The surface that the binder covers on this DUF1993 domain-containing protein has two parts. One is a stretch of helices and loops where aromatic side chains lie among polar and charged ones. The other is a pair of strands joined by a short, glycine-rich loop.

The target sequence is: MASLYDMSVPIYTQALKNTLAFLKKGEAWCKDNGHPVEKLLEGKLAEDMKPLPFQICTISNTAKLTCVRIAGTENDPWEDNETTFEQLYERITKTIKFLEKVKPEDFAGKEQSQVVMKTGVGDFKFTGLSYLQSFALPNFFFHEMAAYAILRNQGVPIGKFDYLGSAGQDAEKVQTS

The starting design is a 75-residue minibinder: SDLSRDELRAELIRRLRELREENADRPASELDGPVEPITDAEIERAVDAVVDDPELDDEQKFVAAAFVTALLQMQ

Here is the predicted structure of the unmutated complex.
Amino acid sequence: MASLYDMSVPIYTQALKNTLAFLKKGEAWCKDNGHPVEKLLEGKLAEDMKPLPFQICTISNTAKLTCVRIAGTENDPWEDNETTFEQLYERITKTIKFLEKVKPEDFAGKEQSQVVMKTGVGDFKFTGLSYLQSFALPNFFFHEMAAYAILRNQGVPIGKFDYLGSAGQDAEKVQTS
Amino acid sequence: SDLSRDELRAELIRRLRELREENADRPASELDGPVEPITDAEIERAVDAVVDDPELDDEQKFVAAAFVTALLQMQ
Repeated sequence: MASLYDMSVPIYTQALKNTLAFLKKGEAWCKDNGHPVEKLLEGKLAEDMKPLPFQICTISNTAKLTCVRIAGTENDPWEDNETTFEQLYERITKTIKFLEKVKPEDFAGKEQSQVVMKTGVGDFKFTGLSYLQSFALPNFFFHEMAAYAILRNQGVPIGKFDYLGSAGQDAEKVQTS
Repeated sequence: SDLSRDELRAELIRRLRELREENADRPASELDGPVEPITDAEIERAVDAVVDDPELDDEQKFVAAAFVTALLQMQ
């Protein structure tokens, strides 16, 4: 039976690796085509949506805070001040390293434990299960998709495989006779 | 509820503005998202997302609108 750990940390880790890879394709595309990197770093999908660095900081924070809030992992607050591709790579890499240190047993039994999300309009209470299913996973993938879409919208030749990454490697083709 | 749709909308907006004010002085270290001020436009959009939901009573609409307000700031 899948645990809250199995449904979070490995999923975040793979998605962060996929994001790192397609960000590198975006920076390389800028270099190869004579575009300033600001074309991507300042890209927005709509006037009221945040640019690429915000999207990366948000997936980083969502993954880390899932562990802090559900598993009780000690928070290491990070400033959200990245402005360059190298800084975004460092942010993703350090997020992956944070996740690698998380102990699966710290998620055990947290399905009905209280999780509190603190916001500018007050606090919202979840269980460990509802926090992961209803907020954290959807929020992570919303912002990962936003990062992907900013690059794609600006003309970077990435596709759905870049977003899904290794999904085809986890599948086996079956034959129908 | 005795409130018309327009009266309910106005009341939900008023209550969310009060929540924003009550939370305005929270240290950034206590918040789980951006520290940028929540805008009136975000509040109005959040209320409009829920005010017509026939499955929610007025208090459920308020709680849902508060949550949507927080989500809209994270776009």

All structures and binding effects described here are computed estimates, which only experiments could confirm.

At the start, the binder's first helix rests Leu19 and Asn23 against the target's glycine-rich loop, around Val121. A long binder loop follows, in which Arg26, Asp32 and Glu36 form salt bridges with target Asp123, Arg69 and Lys50, respectively. The second helix pairs Arg45 with target Asp48. The third supplies a hydrophobic face, with Phe67 against target Met117, Phe124 and Phe126, and Leu71 against target Phe135. Each candidate is made by editing the incumbent, the best binder so far.

The first candidate combines Arg26Asn and Asp32Trp in the long loop, and it performs about as well as the incumbent in silico. Asn26 gives up arginine's salt bridge to target Asp123 and hydrogen bond to target Thr119. Trp32 finds no lasting partner, whereas aspartate holds target Arg69 and Lys118. New contacts, from binder Leu31 to target Met117 and binder Gln75 to target Gln55, may offset these losses. Neither edit is kept.

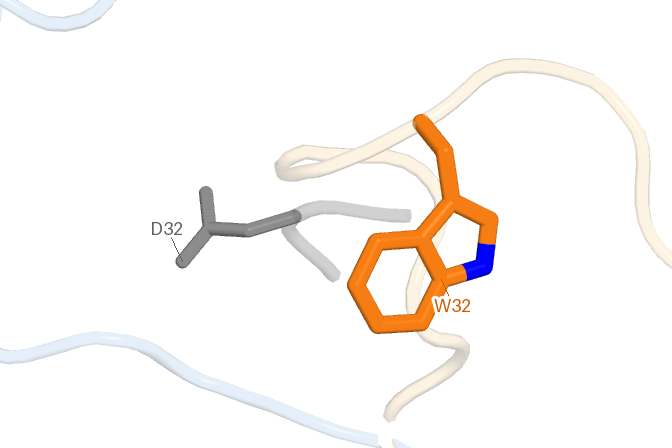
Asp32Trp, with the old binder laid onto the new pose, shows the old side chain in gray and the new in orange; target residues, blue in close-ups, are too distant to appear here. Only one of the repeated predictions is pictured each time, with dashes for its possible hydrogen bonds; the text counts only contacts that most of the models share.

Asn23His, in the first helix, also draws level with the incumbent in silico. Asparagine lies against target Gly120 and Val121, and the histidine ring extends that contact to Gly122. Binder Arg26 also gains contact with target Lys118, and binder Pro34 with target Asp80. The wider footprint brings no clear benefit, so Asn23 stays.

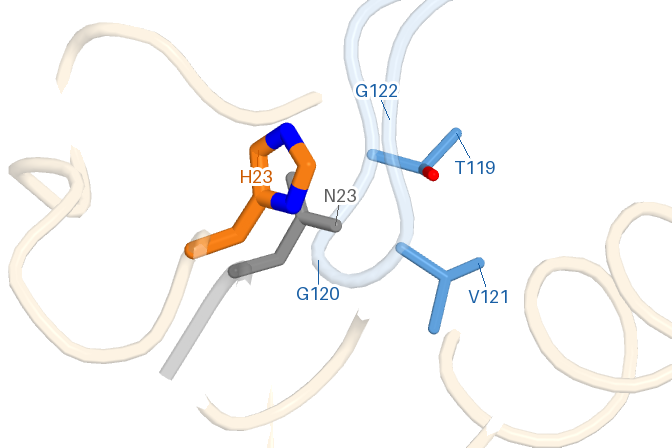
Asn23His beside target Thr119, Gly120, Val121 and Gly122.

With Arg45Lys in the second helix and Ala66Leu in the third, the next candidate underperforms in silico. Lysine preserves the salt bridge to target Asp48, while leucine keeps alanine's contact with target Phe124 and adds Val121. However, binder Leu19 loses target Val121, and binder Pro34 loses target Phe54. The bulkier leucine may shift how the binder sits, though the two edits are not tested separately.

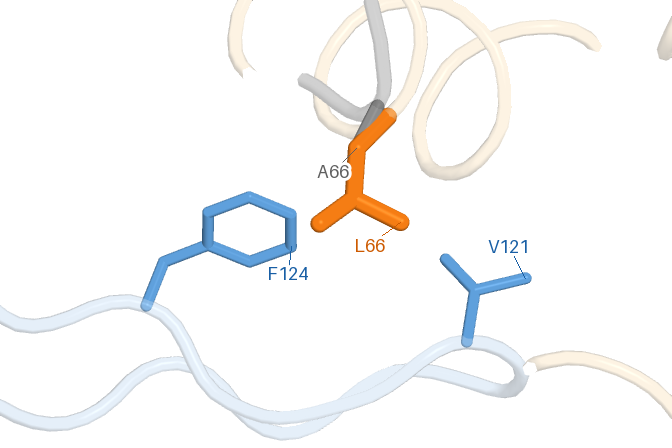
Ala66Leu with target Val121 and Phe124.

Asp32Glu lengthens an acidic loop side chain by one carbon and makes little difference in silico. The salt bridge to target Arg69 survives. Hydrogen bonds to the backbone of target Lys118 give way to a backbone hydrogen bond with target Asn61 and contacts with target Thr62 and Phe135. This looks like an even trade, and the incumbent stands.

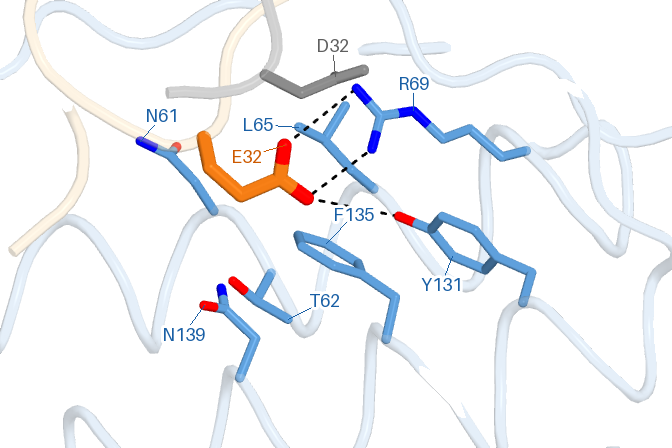
Asp32Glu, with the old binder laid onto the new pose, near target Asn61, Thr62, Arg69 and Phe135.

Pro27Ala in the long loop and Arg45Ala in the second helix together match the incumbent in silico. Position 27 has no persistent target contact with either side chain, while Ala45 forfeits the salt bridge to target Asp48. That bridge seems to contribute little, as is common for charge pairs that compete with water. The edits are not carried forward.

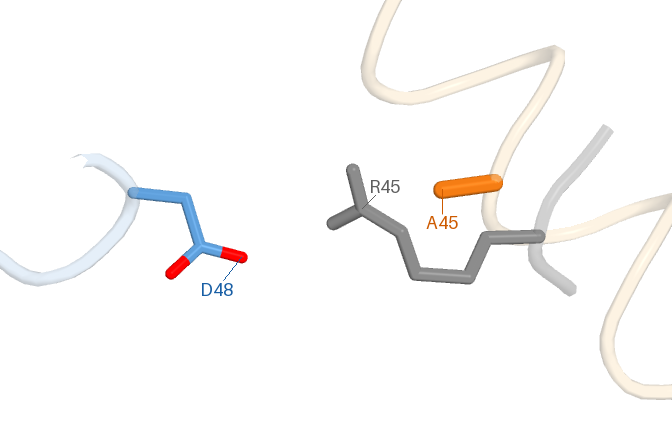
Arg45Ala and target Asp48.

Ile13Leu, in the first helix, leaves performance in silico essentially unchanged. The two side chains are similarly hydrophobic and differ in where they branch, and neither engages the target consistently. The starting design remains the incumbent.

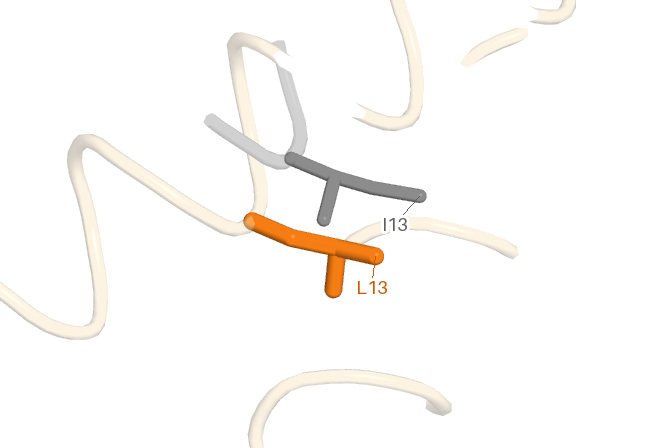
Ile13Leu, with no target residue near enough to draw.

A candidate carrying Phe67Asn in the third helix and Gln75Leu at the C-terminus underperforms by a wide margin in silico. In the incumbent, Phe67 nestles against target Met117, Phe124 and Phe126, and Gln75 shares a backbone hydrogen bond with target Lys50. The candidate cannot be placed reliably on the target, so its contacts are unknown. A small polar amide is a poor substitute for an aromatic ring on a hydrophobic patch, which makes Phe67Asn the likelier cause, but Gln75Leu may contribute.

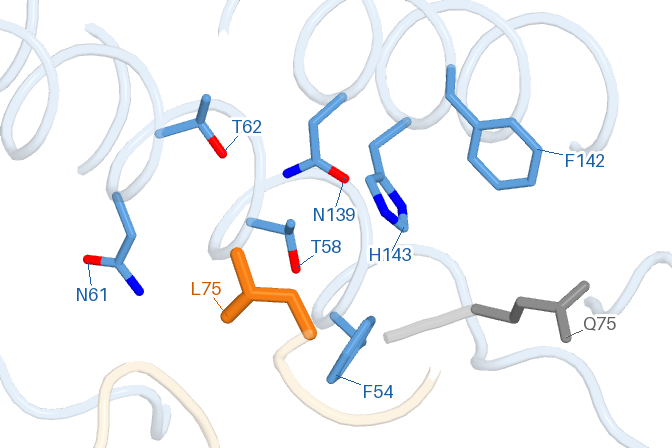
Gln75Leu, with the candidate laid onto the incumbent's pose, near target Phe54, Thr58, Asn139 and His143.

Back in the long loop, Asp32Phe ties with the incumbent in silico and is set aside. The ring cannot form aspartate's salt bridge, but it still lies against target Arg69 and also reaches target Met117 and Phe135. The backbone-to-backbone hydrogen bond with target Lys118 persists. Hydrophobic contact plausibly makes up for the lost charge pair at this chemically mixed site.

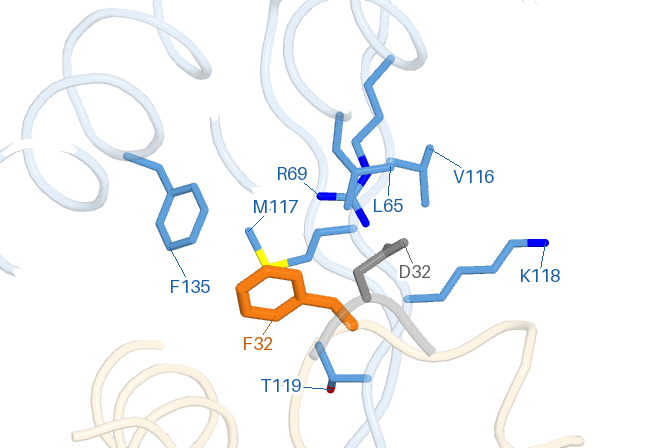
Asp32Phe among target Leu65, Arg69, Met117, Lys118 and Phe135.

Asn23Tyr in the first helix comes with Asp57Ser in the loop before the third, and the pair outperforms the incumbent in silico. Tyr23 covers target Gly120, Val121 and now Gly122, while position 57 has no stable target contact before or after. Glycines leave their backbone exposed, which can suit a flat ring. Yet histidine reaches the same residues without benefit, so the gain may reflect tyrosine's larger face, an indirect effect of Ser57, or both. This candidate becomes the incumbent.

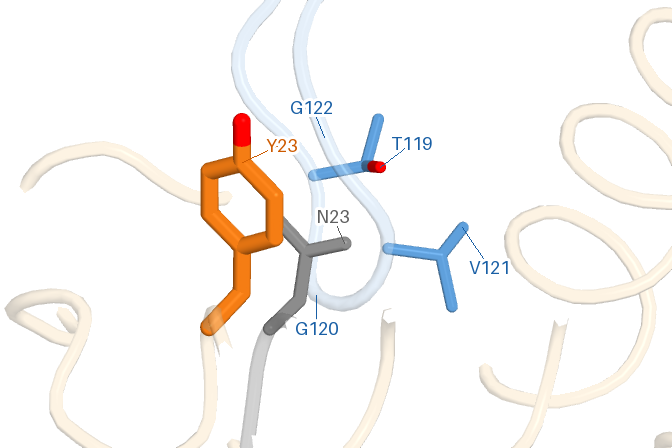
Asn23Tyr alongside the target loop from Thr119 to Gly122.

Adding Leu12Tyr in the first helix and Ser29Gly in the long loop gives a candidate that outperforms the new incumbent in silico. Neither residue at position 12 maintains contact with the target. Gly29 retains serine's backbone hydrogen bond to target Asn75 but drops its contact with target Pro77, so these contacts do not explain the gain. Glycine's wider range of backbone angles may help the loop settle, or Tyr12 may act within the binder. Both edits are carried forward.

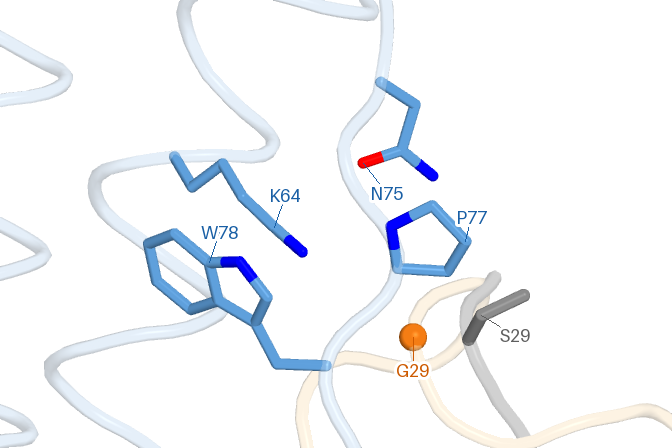
Ser29Gly with target Lys64, Asn75, Pro77 and Trp78.

Glu30Asp in the long loop and Gln73Phe in the third helix bring no clear change in silico. The shorter acid keeps both the salt bridge to target Lys118 and the backbone hydrogen bond to target Arg69. Phe73, like glutamine, only grazes target Lys50 and Phe54, so its ring probably buries little target surface. The incumbent stays.

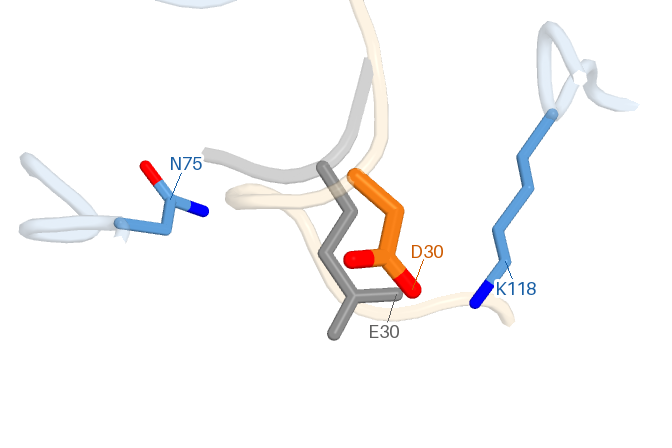
Glu30Asp near target Asn75 and Lys118.

When Ile38Gln in the long loop is paired with Arg45Ile in the second helix, the design underperforms severely in silico. Ile38 sits against target Gly120, which the polar glutamine only brushes, and Ile45 cannot form the salt bridge to target Asp48. Farther away, binder Asp32 loses the hydrogen bonds it now makes in the incumbent to target Asn61 and Thr62. Since alanine is tolerated at position 45 in an earlier candidate, suspicion falls on Ile38Gln, although isoleucine at 45 could carry its own cost.

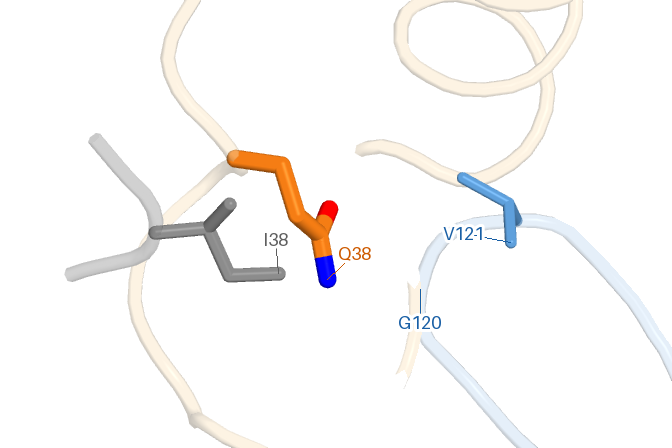
Ile38Gln beside target Gly120 and Val121.

Tyr23Thr in the first helix, together with Glu36Trp in the long loop, greatly underperforms the incumbent in silico. Threonine hydrogen-bonds to the backbone of target Gly120 but no longer covers target Val121 and Gly122. Tryptophan lies against target Lys50 and Phe54 without glutamate's salt bridge to the lysine. Lost ring coverage and lost charge pairing are both reasonable explanations, and this candidate cannot distinguish them.

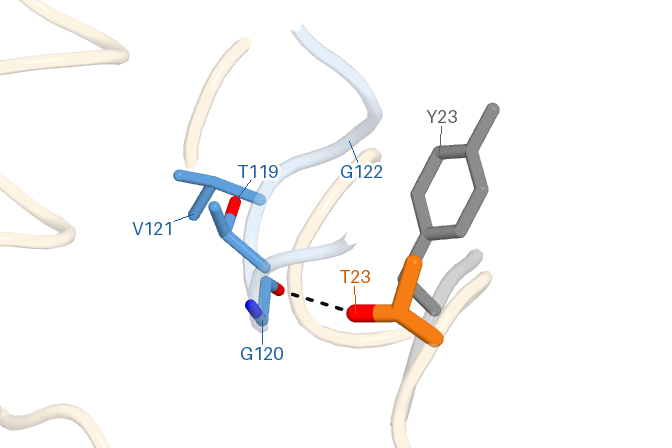
Tyr23Thr with target Thr119, Gly120, Val121 and Gly122.

The next candidate replaces two leucines, through Leu19Tyr in the first helix and Leu31Ala in the long loop, and it underperforms in silico. Tyr19 keeps the contact with target Val121. Ala31 loses leucine's hold on target Lys118 and Thr119, and its neighbor Asp32 loses the hydrogen bonds to target Asn61 and Thr62. Leu31 may therefore brace this part of the loop, though a penalty from Tyr19 cannot be excluded.

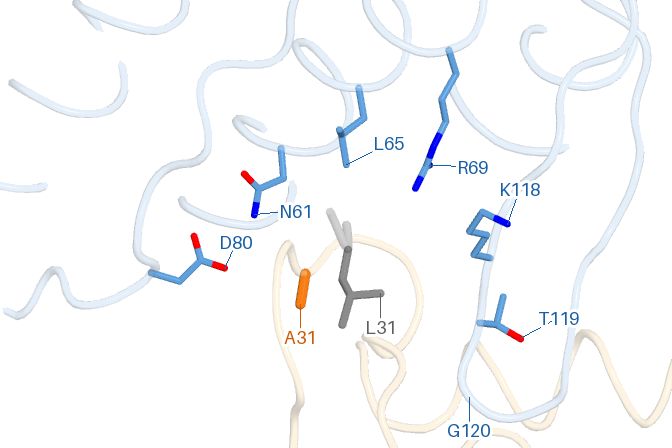
Leu31Ala amid target Asn61, Arg69, Lys118 and Thr119.

Arg20Leu in the first helix and Gly29Ser, which restores the original loop residue, jointly underperform in silico. Leu20 settles against target Val121, which arginine only skims. Ser29 regains target Pro77 but loses the backbone hydrogen bond to target Asn75, and the salt bridge from binder Glu36 to target Lys50 also disappears. The result fits a preference for glycine at 29, but both comparisons at this position involve a second edit.

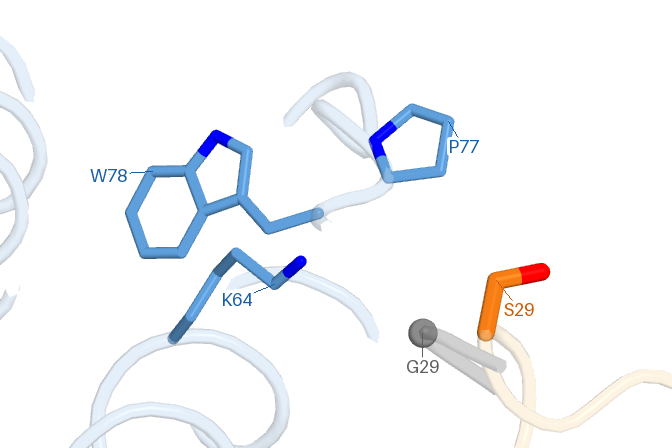
Gly29Ser near target Lys64, Pro77 and Trp78.

On its own, the loop edit Asp32Ala underperforms in silico. The incumbent's Asp32 hydrogen-bonds to target Asn61 and Thr62, pairs with target Arg69 and touches target Phe135. Alanine exchanges these for contact with target Met117 and a backbone hydrogen bond to target Lys118. Charge alone is an unlikely explanation, because phenylalanine, and tryptophan alongside Arg26Asn, are tolerated in the starting design. Alanine may be too small to support the loop, or the present loop may depend more on aspartate. Asp32 is retained.

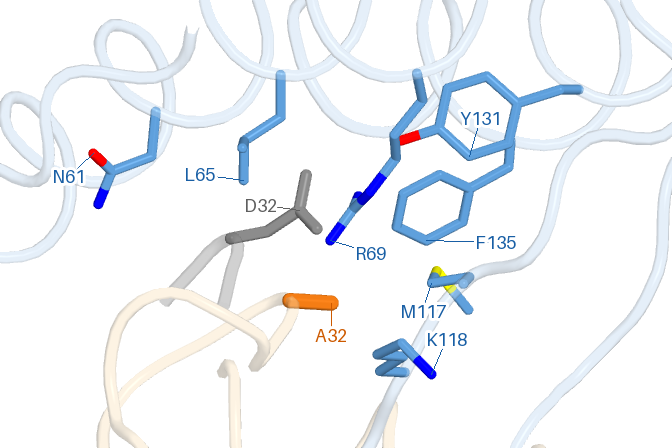
Asp32Ala with target Asn61, Arg69, Met117, Lys118 and Phe135.

One position along the loop, Gly33Ser outperforms the incumbent in silico and is kept. Glycine makes only glancing contact with target Phe54, Thr58 and Asp80, whereas serine rests against Phe54. Binder Gly29 also gains a backbone hydrogen bond to target Lys64. The benefit belongs to this single edit, probably because a small side chain fills a gap and steadies the loop.

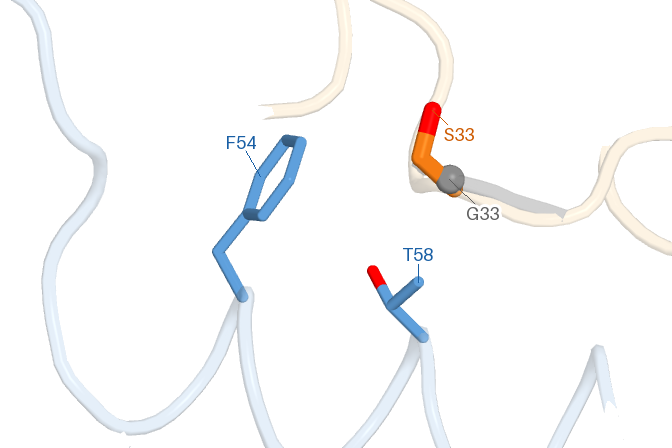
Gly33Ser beside target Phe54 and Thr58.

That candidate is the best design overall. It carries Leu12Tyr, Asn23Tyr, Ser29Gly, Gly33Ser and Asp57Ser, far outperforms the starting design in silico, and has a confidently predicted interface.

Its sequence is: SDLSRDELRAEYIRRLRELREEYADRPAGELDSPVEPITDAEIERAVDAVVDDPELSDEQKFVAAAFVTALLQMQ

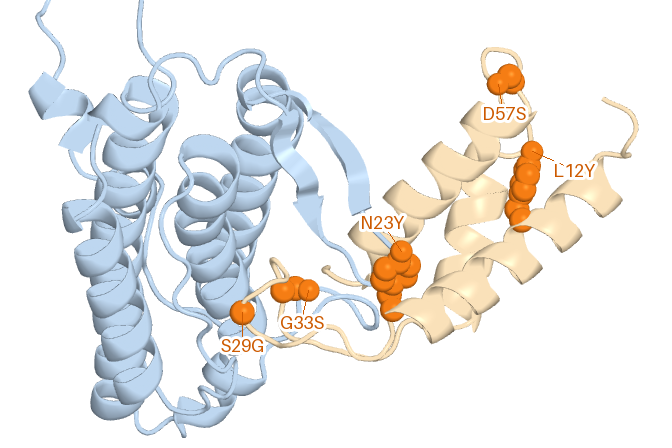
The whole final complex, with the target in pale blue, the binder in pale orange and the side chains that differ from the start as orange spheres.

Against this target, the predictions favor hydrophobic and aromatic side chains around the two strands and their glycine-rich loop. Binder Phe67 meets target Met117, Phe124 and Phe126, while binder Leu19, Tyr23, Leu31 and Ile38 cover the target from Lys118 to Gly122. Candidates that make position 23, 31, 38 or 67 much smaller or more polar, or that enlarge Ala66, underperform in silico, although each of these lessons rests on paired edits.

Along the binder's long loop, the predictions favor serine at 33 against target Phe54 and, less certainly, glycine at 29. Acids at 30, 32 and 36 complement target Lys118, Arg69 and Lys50. Position 32 accepts several larger side chains in the starting design, but alanine is best avoided in the edited loop. The salt bridge from binder Arg45 appears dispensable. Overall, the modelled interface rewards a closely seated loop with its hydrophobic supports intact, and added bulk is worth avoiding wherever it displaces those contacts.